# Minibinder variants against a MarR family regulator

The target was a DNA-binding MarR family transcriptional regulator from Sphingomonadaceae.

Target sequence: MVDHDRAFSYLSEIRPAFLGHLASRLDTLIGRQTKAMLIHAGAQTPGRSVSVMLFLLKHGEASIADMARRDGQSHQLVASRIGPLEKLGLLAVSVDPDDERRKLCRLTSDGRADAKIVERVSREVARTLSTLNQELGFDLMDAIELAEKSLSRIPLYER

Starting binder: SSYPGVDFKDLLEAMEKGAIKLQKAAVKNPKYVDAVNIIERAQDKIAMDKIGYGDNPVQLLKSLNEYLKEQFGMSLKEFYQMVKDLIKEVEAQE

Predicted structure:
């Protein structure tokens, strides 16, 4: 019998072609649950900006280019997350005194307080996701990273 | 606009206002948490799509509508109306 509760089960043989859609839905689910935890803890940080806040908490100051390079994200995408954080009063942007073409981001006093809450919540999420790996019987993050590396080396269309 | 019932500028303004007002309300009332998350995900989707589509409102709205339907089971029009309704609800409590 076809499992009607599984996404795309009606497609059977071609269901694996929808791996990307399922991954996107899982990302949305984790993001929703993480945001709920952030709000209940009193954080103002938007869920998609958590990595920026944590990076700045750890490193003090950084350019957009540094943050983008570190996490393998586009400069434009990282830049799009700075504006909302600046508007919320969580970070400030200044000109690099050693290179006027560079802009440096740093947390404000409110931003540091918020980032510490974000860090605490992120540790709770990490512990919870470690428990999920036990339920699954394998390390989900490691599996995703290995798949990404393999597909980057040999794209789908070359297999 | 080329997407019936939703003006792109009005949508962006509503999302920005909603993200602020509903997040403040969500601290004390968890009913607003999901709406805040959906708004933030929508804002990020638009930012991602601008990399490929630029500031083309037609393509951005179409892409957002598909995303909202797939991820949250709501159309763009339903999302926009939800945001406006929840803002009004929160403002009435002030």
């Amino acid at each position: 019998m076809v499992d009607h509760d599984r996404a795309f089960s009606y497609l059977s043989e071609i269901r694996p072609a929808f791996l990307g859609h399922l991954a996107s839905r899982l990302d949305t689910l984790i993001g929703r649950q993480t945001k709920a935890m952030l709000i209940h803890a009193g954080a103002q940080t938007p869920g998609r900006s958590v990595s920026v806040m944590l990076f700045l908490l750890k490193h003090g100051e950084a350019s957009i280019a540094d943050m983008a390079r570190r996490d393998g994200q586009s400069h434009q995408l990282v830049a799009s997350r700075i504006g909302p954080l600046e508007k919320l009063g969580l970070l400030a942007v200044s000109v690099d005194p050693d290179d006027e073409r560079r802009k440096l981001c740093r947390l404000t006093s409110d931003g540091r307080a918020d980032a510490k809450i974000v860090e605490r919540v992120s540790r709770e999420v990490a512990r919870t996701l470690s428990t999920l790996n036990q339920e699954l019987g394998f390390d989900l993050m490691d599996a995703i990273e290995l798949a990404e590396k393999s597909l980057s080396r040999i794209p789908l269309y070359e297999r | 606009s080329s997407y019936p019932g939703v003006d792109f500028k009005d949508l962006l303004e509503a999302m920005e206002k909603g993200a602020i007002k509903l997040q403040k309300a969500a601290v004390k009332n968890p009913k607003y948490v999901d709406a805040v998350n959906i708004i933030e995900r929508a804002q990020d989707k638009i930012a991602m799509d601008k990399i490929g589509y630029g500031d083309n409102p037609v393509q951005l709205l179409k892409s957002l509508n598909e995303y909202l339907k797939e991820q949250f089971g709501m159309s763009l029009k339903e999302f926009y109306q939800m945001v406006k309704d929840l803002i009004k609800e929160v403002e009435a409590q002030e």

All structures and binding outcomes described here were computed rather than measured.

## 1. E40Q

Binding-wise, the E40Q variant was predicted to be impaired. In binder helix 2, Glu40 had lain against the target's Lys35 and Pro46, forming a salt bridge with the lysine and a hydrogen bond to the Gly47 backbone. The variant could not be placed reliably on the target. Glutamine has a similar size but no charge, which suggested that the charge mattered. The starting design remained the running best.

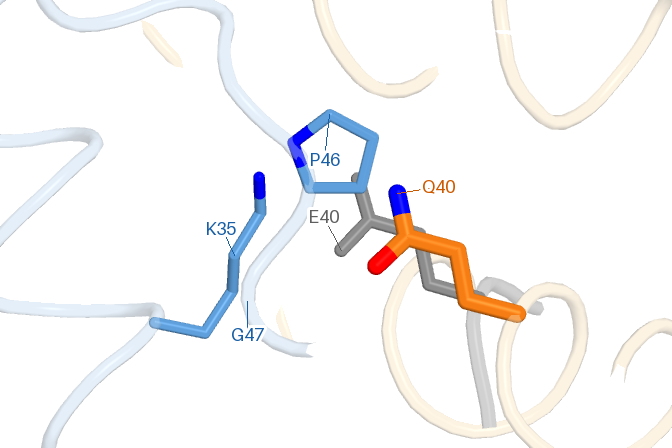
E40Q beside target Lys35, Pro46 and Gly47, with the old side chain gray, the new one orange and target residues blue. The close-ups each come from a single predicted structure, whose polar contacts are dashed; only those that persist from model to model count as bonds in the text.

## 2. V33L + K50N

The predicted outcome of V33L + K50N for target engagement was a loss. Both sites lay in binder helix 2, where Val33 had nestled against target Ala36 and Ile39, and Lys50 had only grazed target Gln76. No dependable binding arrangement emerged. The larger leucine may have crowded its site, but neither mutation was isolated. Both were dropped.

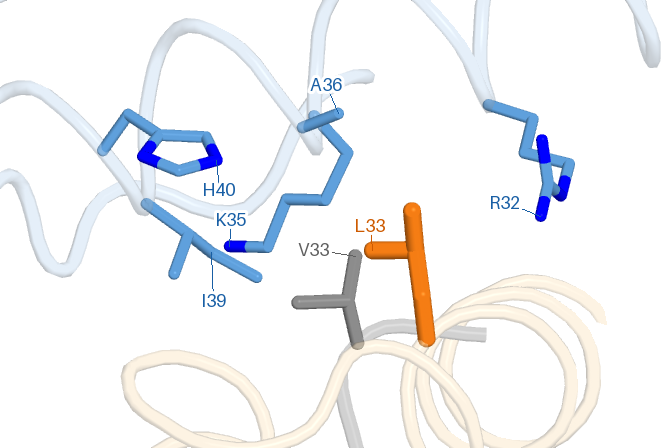
V33L among target Arg32, Lys35, Ala36, Ile39 and His40.

## 3. D44E

Variant D44E behaved as a compromised binder in the model and was discarded. Asp44, in binder helix 2, had rested on target Arg48 and formed salt bridges with Arg48 and Arg81. The variant's position on the target was uncertain. Since glutamate preserves the charge, its extra length probably suited the arginines poorly.

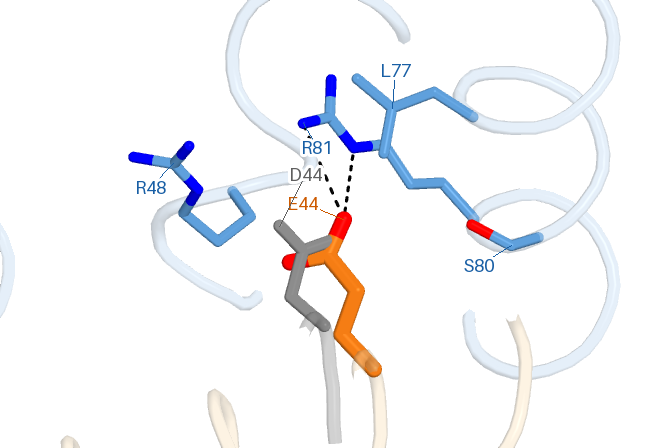
D44E near target Arg48, Leu77, Ser80 and Arg81.

## 4. N37F

In the N37F variant, the predicted bond with the target was far stronger than in the running best. Asn37, in binder helix 2, had leaned only on target Arg32, whereas Phe37 spread across Thr28, Gly31, Arg32 and Lys35. Glycine leaves a hollow on a helix, and the ring plausibly filled it while covering the nonpolar stems of the arginine and lysine. Binder Asp34 also settled against Arg32, although binder Arg41 lost its hydrogen bond and packing with Thr28. This variant became the running best.

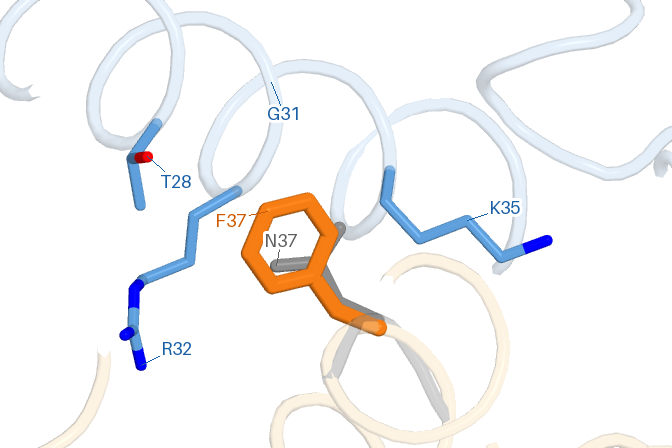
N37F with target Thr28, Gly31, Arg32 and Lys35.

## 5. Q23N + Q71K

Predicted binding improved in the Q23N + Q71K variant, which became the running best. In binder helix 1, Asn23 kept the hydrogen bonds Gln23 had made to target Lys35 and the Ala43 backbone, but gave up contact with Ile39 and Gln44. In helix 3, Lys71 kept a hydrogen bond to target Ser24 and lost the one to Thr28. Binder Ile20 gained packing with target Leu88, while binder Asp34 and Phe72 lost theirs with Arg32 and Thr28, respectively. These contacts did not clearly explain the gain, and neither mutation could be credited alone.

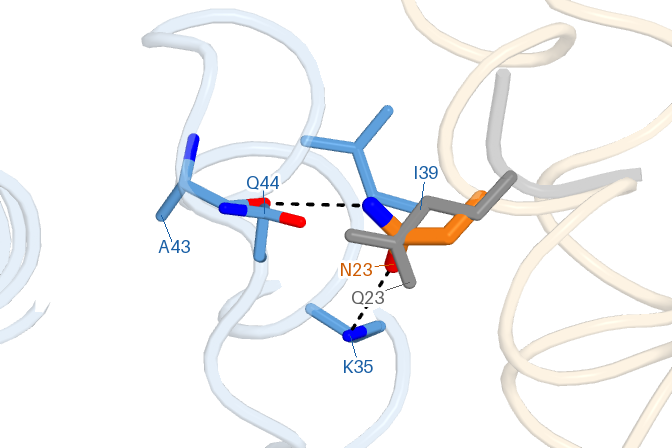
Q23N beside target Lys35, Ile39, Ala43 and Gln44.

## 6. N23W + K71G

For engagement of the target, N23W + K71G gave a large predicted loss. Binder Asn23 had hydrogen-bonded to target Lys35 and the Ala43 backbone, and binder Lys71 to target Ser24. The model found no convincing placement for the variant. Tryptophan is much bulkier than asparagine, while glycine removes the side chain and can destabilize a helix, so either could have contributed. Neither was kept.

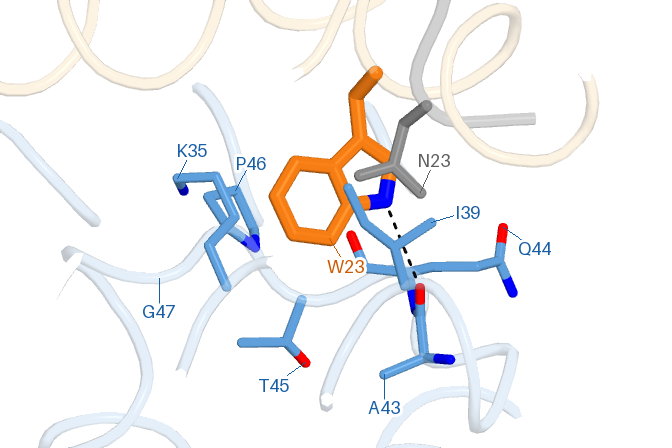
N23W near target Lys35, Ile39 and the stretch from Ala43 to Gly47.

## 7. V27Q + D34E

Variant V27Q + D34E was modelled as an improved binder and became the running best. In binder helix 1, Val27 had only brushed target Ile39; Gln27 lay against Ile39 and Gly42 and hydrogen-bonded to the Gly42 backbone. In helix 2, Glu34 preserved the salt bridge with target Arg32 and added packing against it. Greater reach plausibly helped at both sites, though their shares could not be separated.

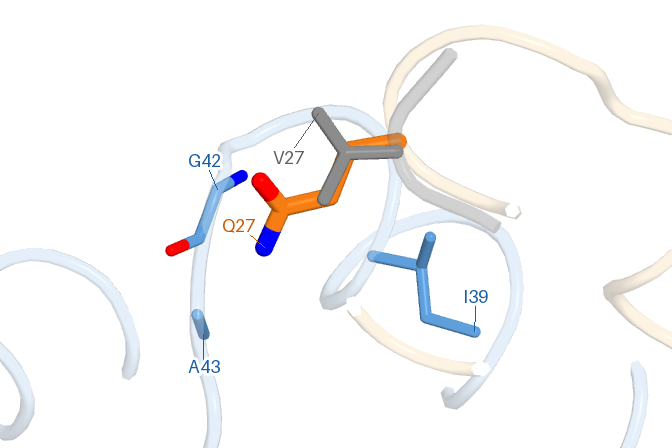
V27Q with target Ile39, Gly42 and Ala43.

## 8. D44N + F72M

In the D44N + F72M variant, the computed bond with the target was weaker than in the running best. Binder Asn44 still rested on target Arg48, but the salt bridges to Arg48 and Arg81 gave way to a hydrogen bond with Arg81. In helix 3, Phe72 had skimmed target Thr28 and Arg32, and Met72 skimmed only Arg32. The lost charge at 44 seemed the likelier cause. Both mutations were dropped.

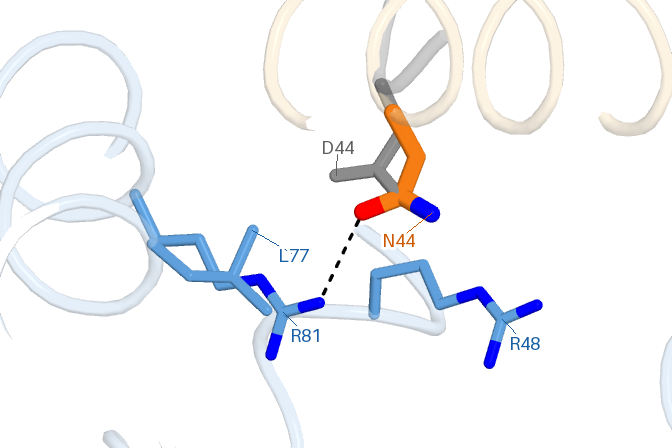
D44N beside target Arg48, Leu77 and Arg81.

## 9. V33A + V36R

Binding-wise, the V33A + V36R variant was predicted to be severely impaired, and it was set aside. In binder helix 2, Ala33 lost valine's fit against target Ala36 and scarcely reached Ile39. Arg36 kept Val36's contact with Ile39 and also pressed on target Lys35, bringing positive charges together. Binder Asp44 lost its packing with target Arg48. Reduced nonpolar contact and charge repulsion were both plausible causes.

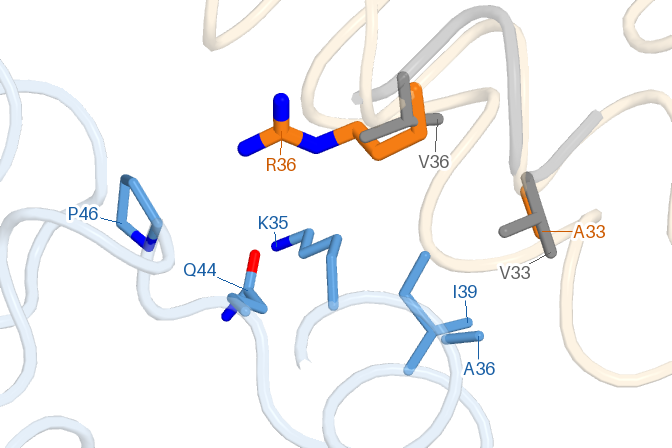
V33A + V36R near target Lys35, Ala36, Ile39, Gln44 and Pro46.

## 10. E34M + I51K

The expected outcome of E34M + I51K for target engagement was a large loss. Binder Met34 still lay along target Arg32 but could not form glutamate's salt bridge. Farther along helix 2, Ile51 had sat against target Gln76, which Lys51 hardly reached. The decline could have reflected the lost charge pair, the lost packing or both. Neither mutation was retained.

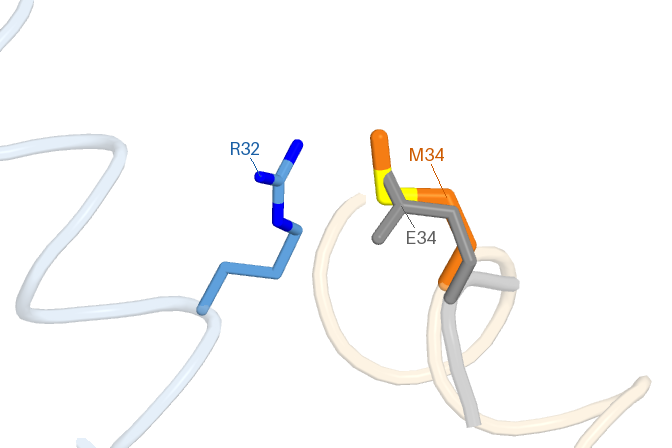
E34M beside target Arg32.

## 11. E40D

Variant E40D was predicted to be a poorer binder and was not kept. Like glutamate, binder Asp40 lay against target Lys35 and Pro46, formed the Lys35 salt bridge and hydrogen-bonded to the Gly47 backbone. The contacts therefore did not explain the loss, although the shorter side chain may have made them with poorer geometry.

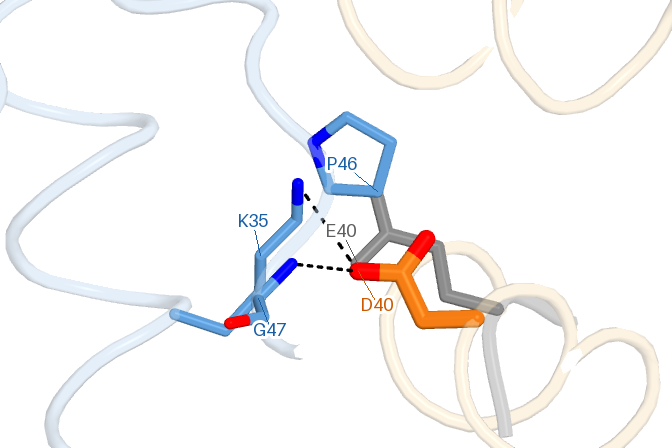
E40D with target Lys35, Pro46 and Gly47.

## 12. E40Q + R41H

In the E40Q + R41H variant, the modelled bond with the target was far weaker than in the running best. Binder Gln40 stayed on target Pro46, but traded its Lys35 salt bridge and packing for a hydrogen bond, and bonded to the backbone of Gln44 instead of Gly47. Binder Arg41 had made a salt bridge and a backbone hydrogen bond with target Asp27, despite lying near the like-charged Arg48. His41 left Asp27 to rest on and hydrogen-bond with Arg48.

Elsewhere, binder Ala47 gained contact with target Ser80 and Pro84, and binder Met48 with Gln76. Binder Ile20 lost its packing with target Leu88, and binder Gln27 and Lys71 lost their hydrogen bonds to Gly42 and Ser24. The new contacts apparently could not replace the charge pairs, and both mutations were dropped.

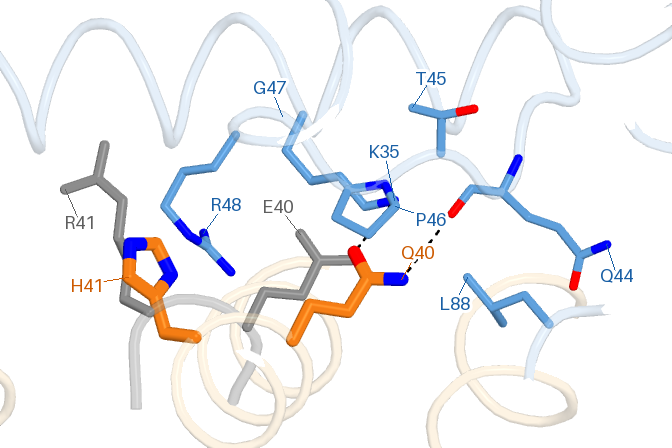
E40Q + R41H near target Lys35, the stretch from Gln44 to Arg48, and Leu88.

## 13. N23W + I51T

Predicted binding was severely impaired in the N23W + I51T variant, which was discarded. Binder Trp23 covered target Ile39, Ala43 and Gln44 and kept a hydrogen bond to the Ala43 backbone, but lost the one to Lys35. Neighboring binder Gln27 lost its bond to the target's Gly42 backbone. Binder Thr51 still met target Gln76, as isoleucine had. Disturbed hydrogen bonding around the bulky ring seemed the likelier cause, though it was not isolated.

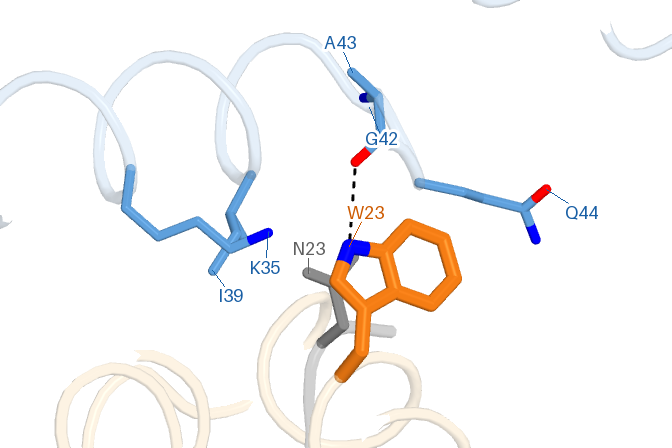
N23W among target Lys35, Ile39, Gly42, Ala43 and Gln44.

## 14. N23I

The computed outcome of N23I for target engagement was a loss, and asparagine stayed. Binder Ile23 leaned on target Gln44 but lacked the hydrogen bonds to Lys35 and the Ala43 backbone. Binder Ile20 and Gln27 also lost their packing with target Leu88 and Ile39, respectively. This single mutation supported the inference that the site preferred a polar amide.

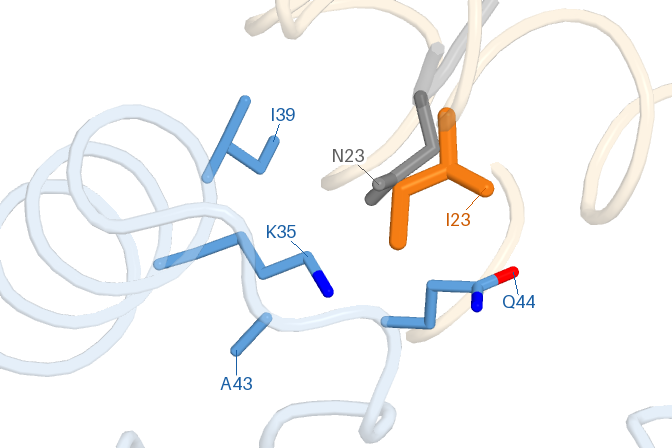
N23I beside target Lys35, Ile39, Ala43 and Gln44.

## 15. E16K + F72Y

Variant E16K + F72Y behaved as a badly compromised binder in the model. In binder helix 1, Glu16 had formed a salt bridge with target Lys87, and Lys16 put a like charge there instead. Binder Tyr72 remained in only faint contact with target Thr28 and Arg32, like phenylalanine. The charge reversal was the more probable cause. Neither mutation was kept.

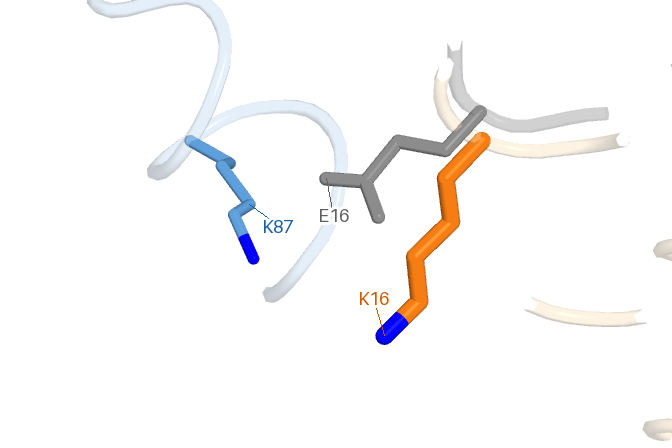
E16K beside target Lys87.

## 16. E16N + E40D

In the E16N + E40D variant, the predicted bond with the target was far weaker than in the running best. Binder Asn16 lost the salt bridge to target Lys87 and only grazed it. Binder Asp40 held on to target Pro46 and the Gly47 backbone, but this time lost both its salt bridge and its packing with Lys35. E40D alone had produced a smaller decline, suggesting that E16N added to the cost. Both were dropped.

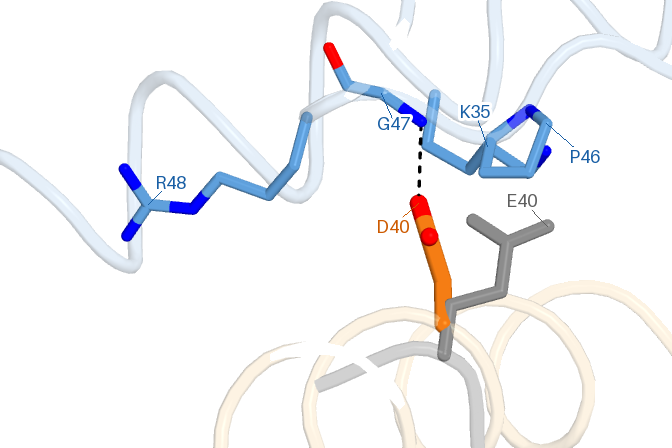
E40D near target Lys35, Pro46, Gly47 and Arg48.

## 17. M48V + K50A

Binding-wise, the M48V + K50A variant was predicted to be greatly impaired, and it was not kept. In binder helix 2, Met48 had rested on target Leu77, while Lys50 had no consistent target partner. The variant's binding position could not be established. The shorter valine may have fallen short of Leu77, though an effect of K50A could not be excluded.

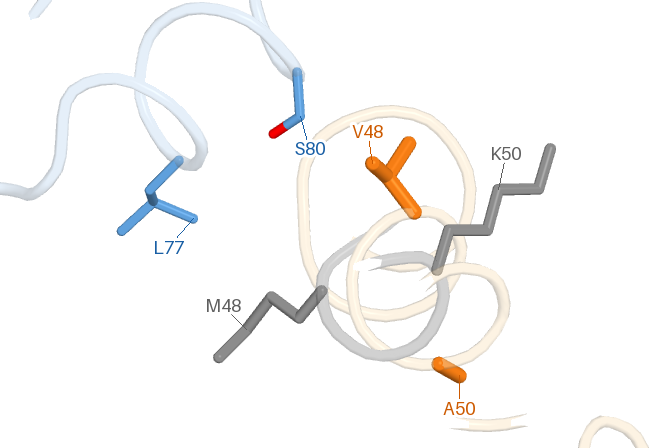
M48V + K50A laid onto the earlier design's pose, with target Leu77 and Ser80.

## The best design

The best design came from variant 7 and carried Q23N + V27Q + D34E + N37F + Q71K. It was predicted to bind far better than the start, with a confidently modelled interface.

Final sequence: SSYPGVDFKDLLEAMEKGAIKLNKAAQKNPKYVEAVFIIERAQDKIAMDKIGYGDNPVQLLKSLNEYLKEKFGMSLKEFYQMVKDLIKEVEAQE

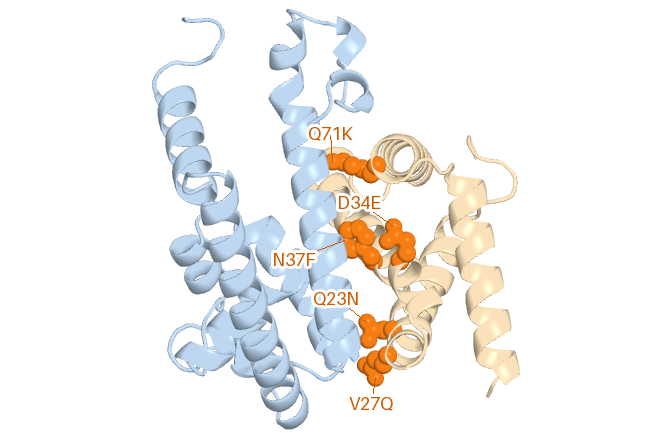
The whole final complex, with the target pale blue, the binder pale orange and side chains that differ from the start as orange spheres.

## What this target wants from a binder

The predictions favored an aromatic ring at binder position 37, over target Gly31 and its neighbors. Phenylalanine there was the only mutation shown to give a predicted gain by itself.

They also favored acids facing the target's basic residues: binder Glu16 for Lys87, Glu34 for Arg32, Glu40 for Lys35, and Asp44 for Arg48 and Arg81. Length mattered as well as charge, since exchanging glutamate and aspartate at either 40 or 44 weakened predicted binding. Binder Arg41 supplied the opposite pairing, with target Asp27.

Along the target loop at Gly42 and Ala43, the preferred designs offered amides, binder Gln27 and Asn23, that hydrogen-bonded to the backbone. Binder Ala26, Val33 and Val36 provided compact nonpolar cover for target Ile39. Binder Ile20, Met48 and Ile51 rested on target Leu88, Leu77 and Gln76, respectively, and Lys71 bonded to Ser24, though none of these packing or peripheral positions was tested alone.

The predictions argued against neutralizing the interface acids, placing positive charge beside target Lys35 or Lys87, putting large hydrophobic residues at binder position 23, and shortening the side chains at 33 or 48. Several of these cautions rested on paired mutations and were correspondingly less certain.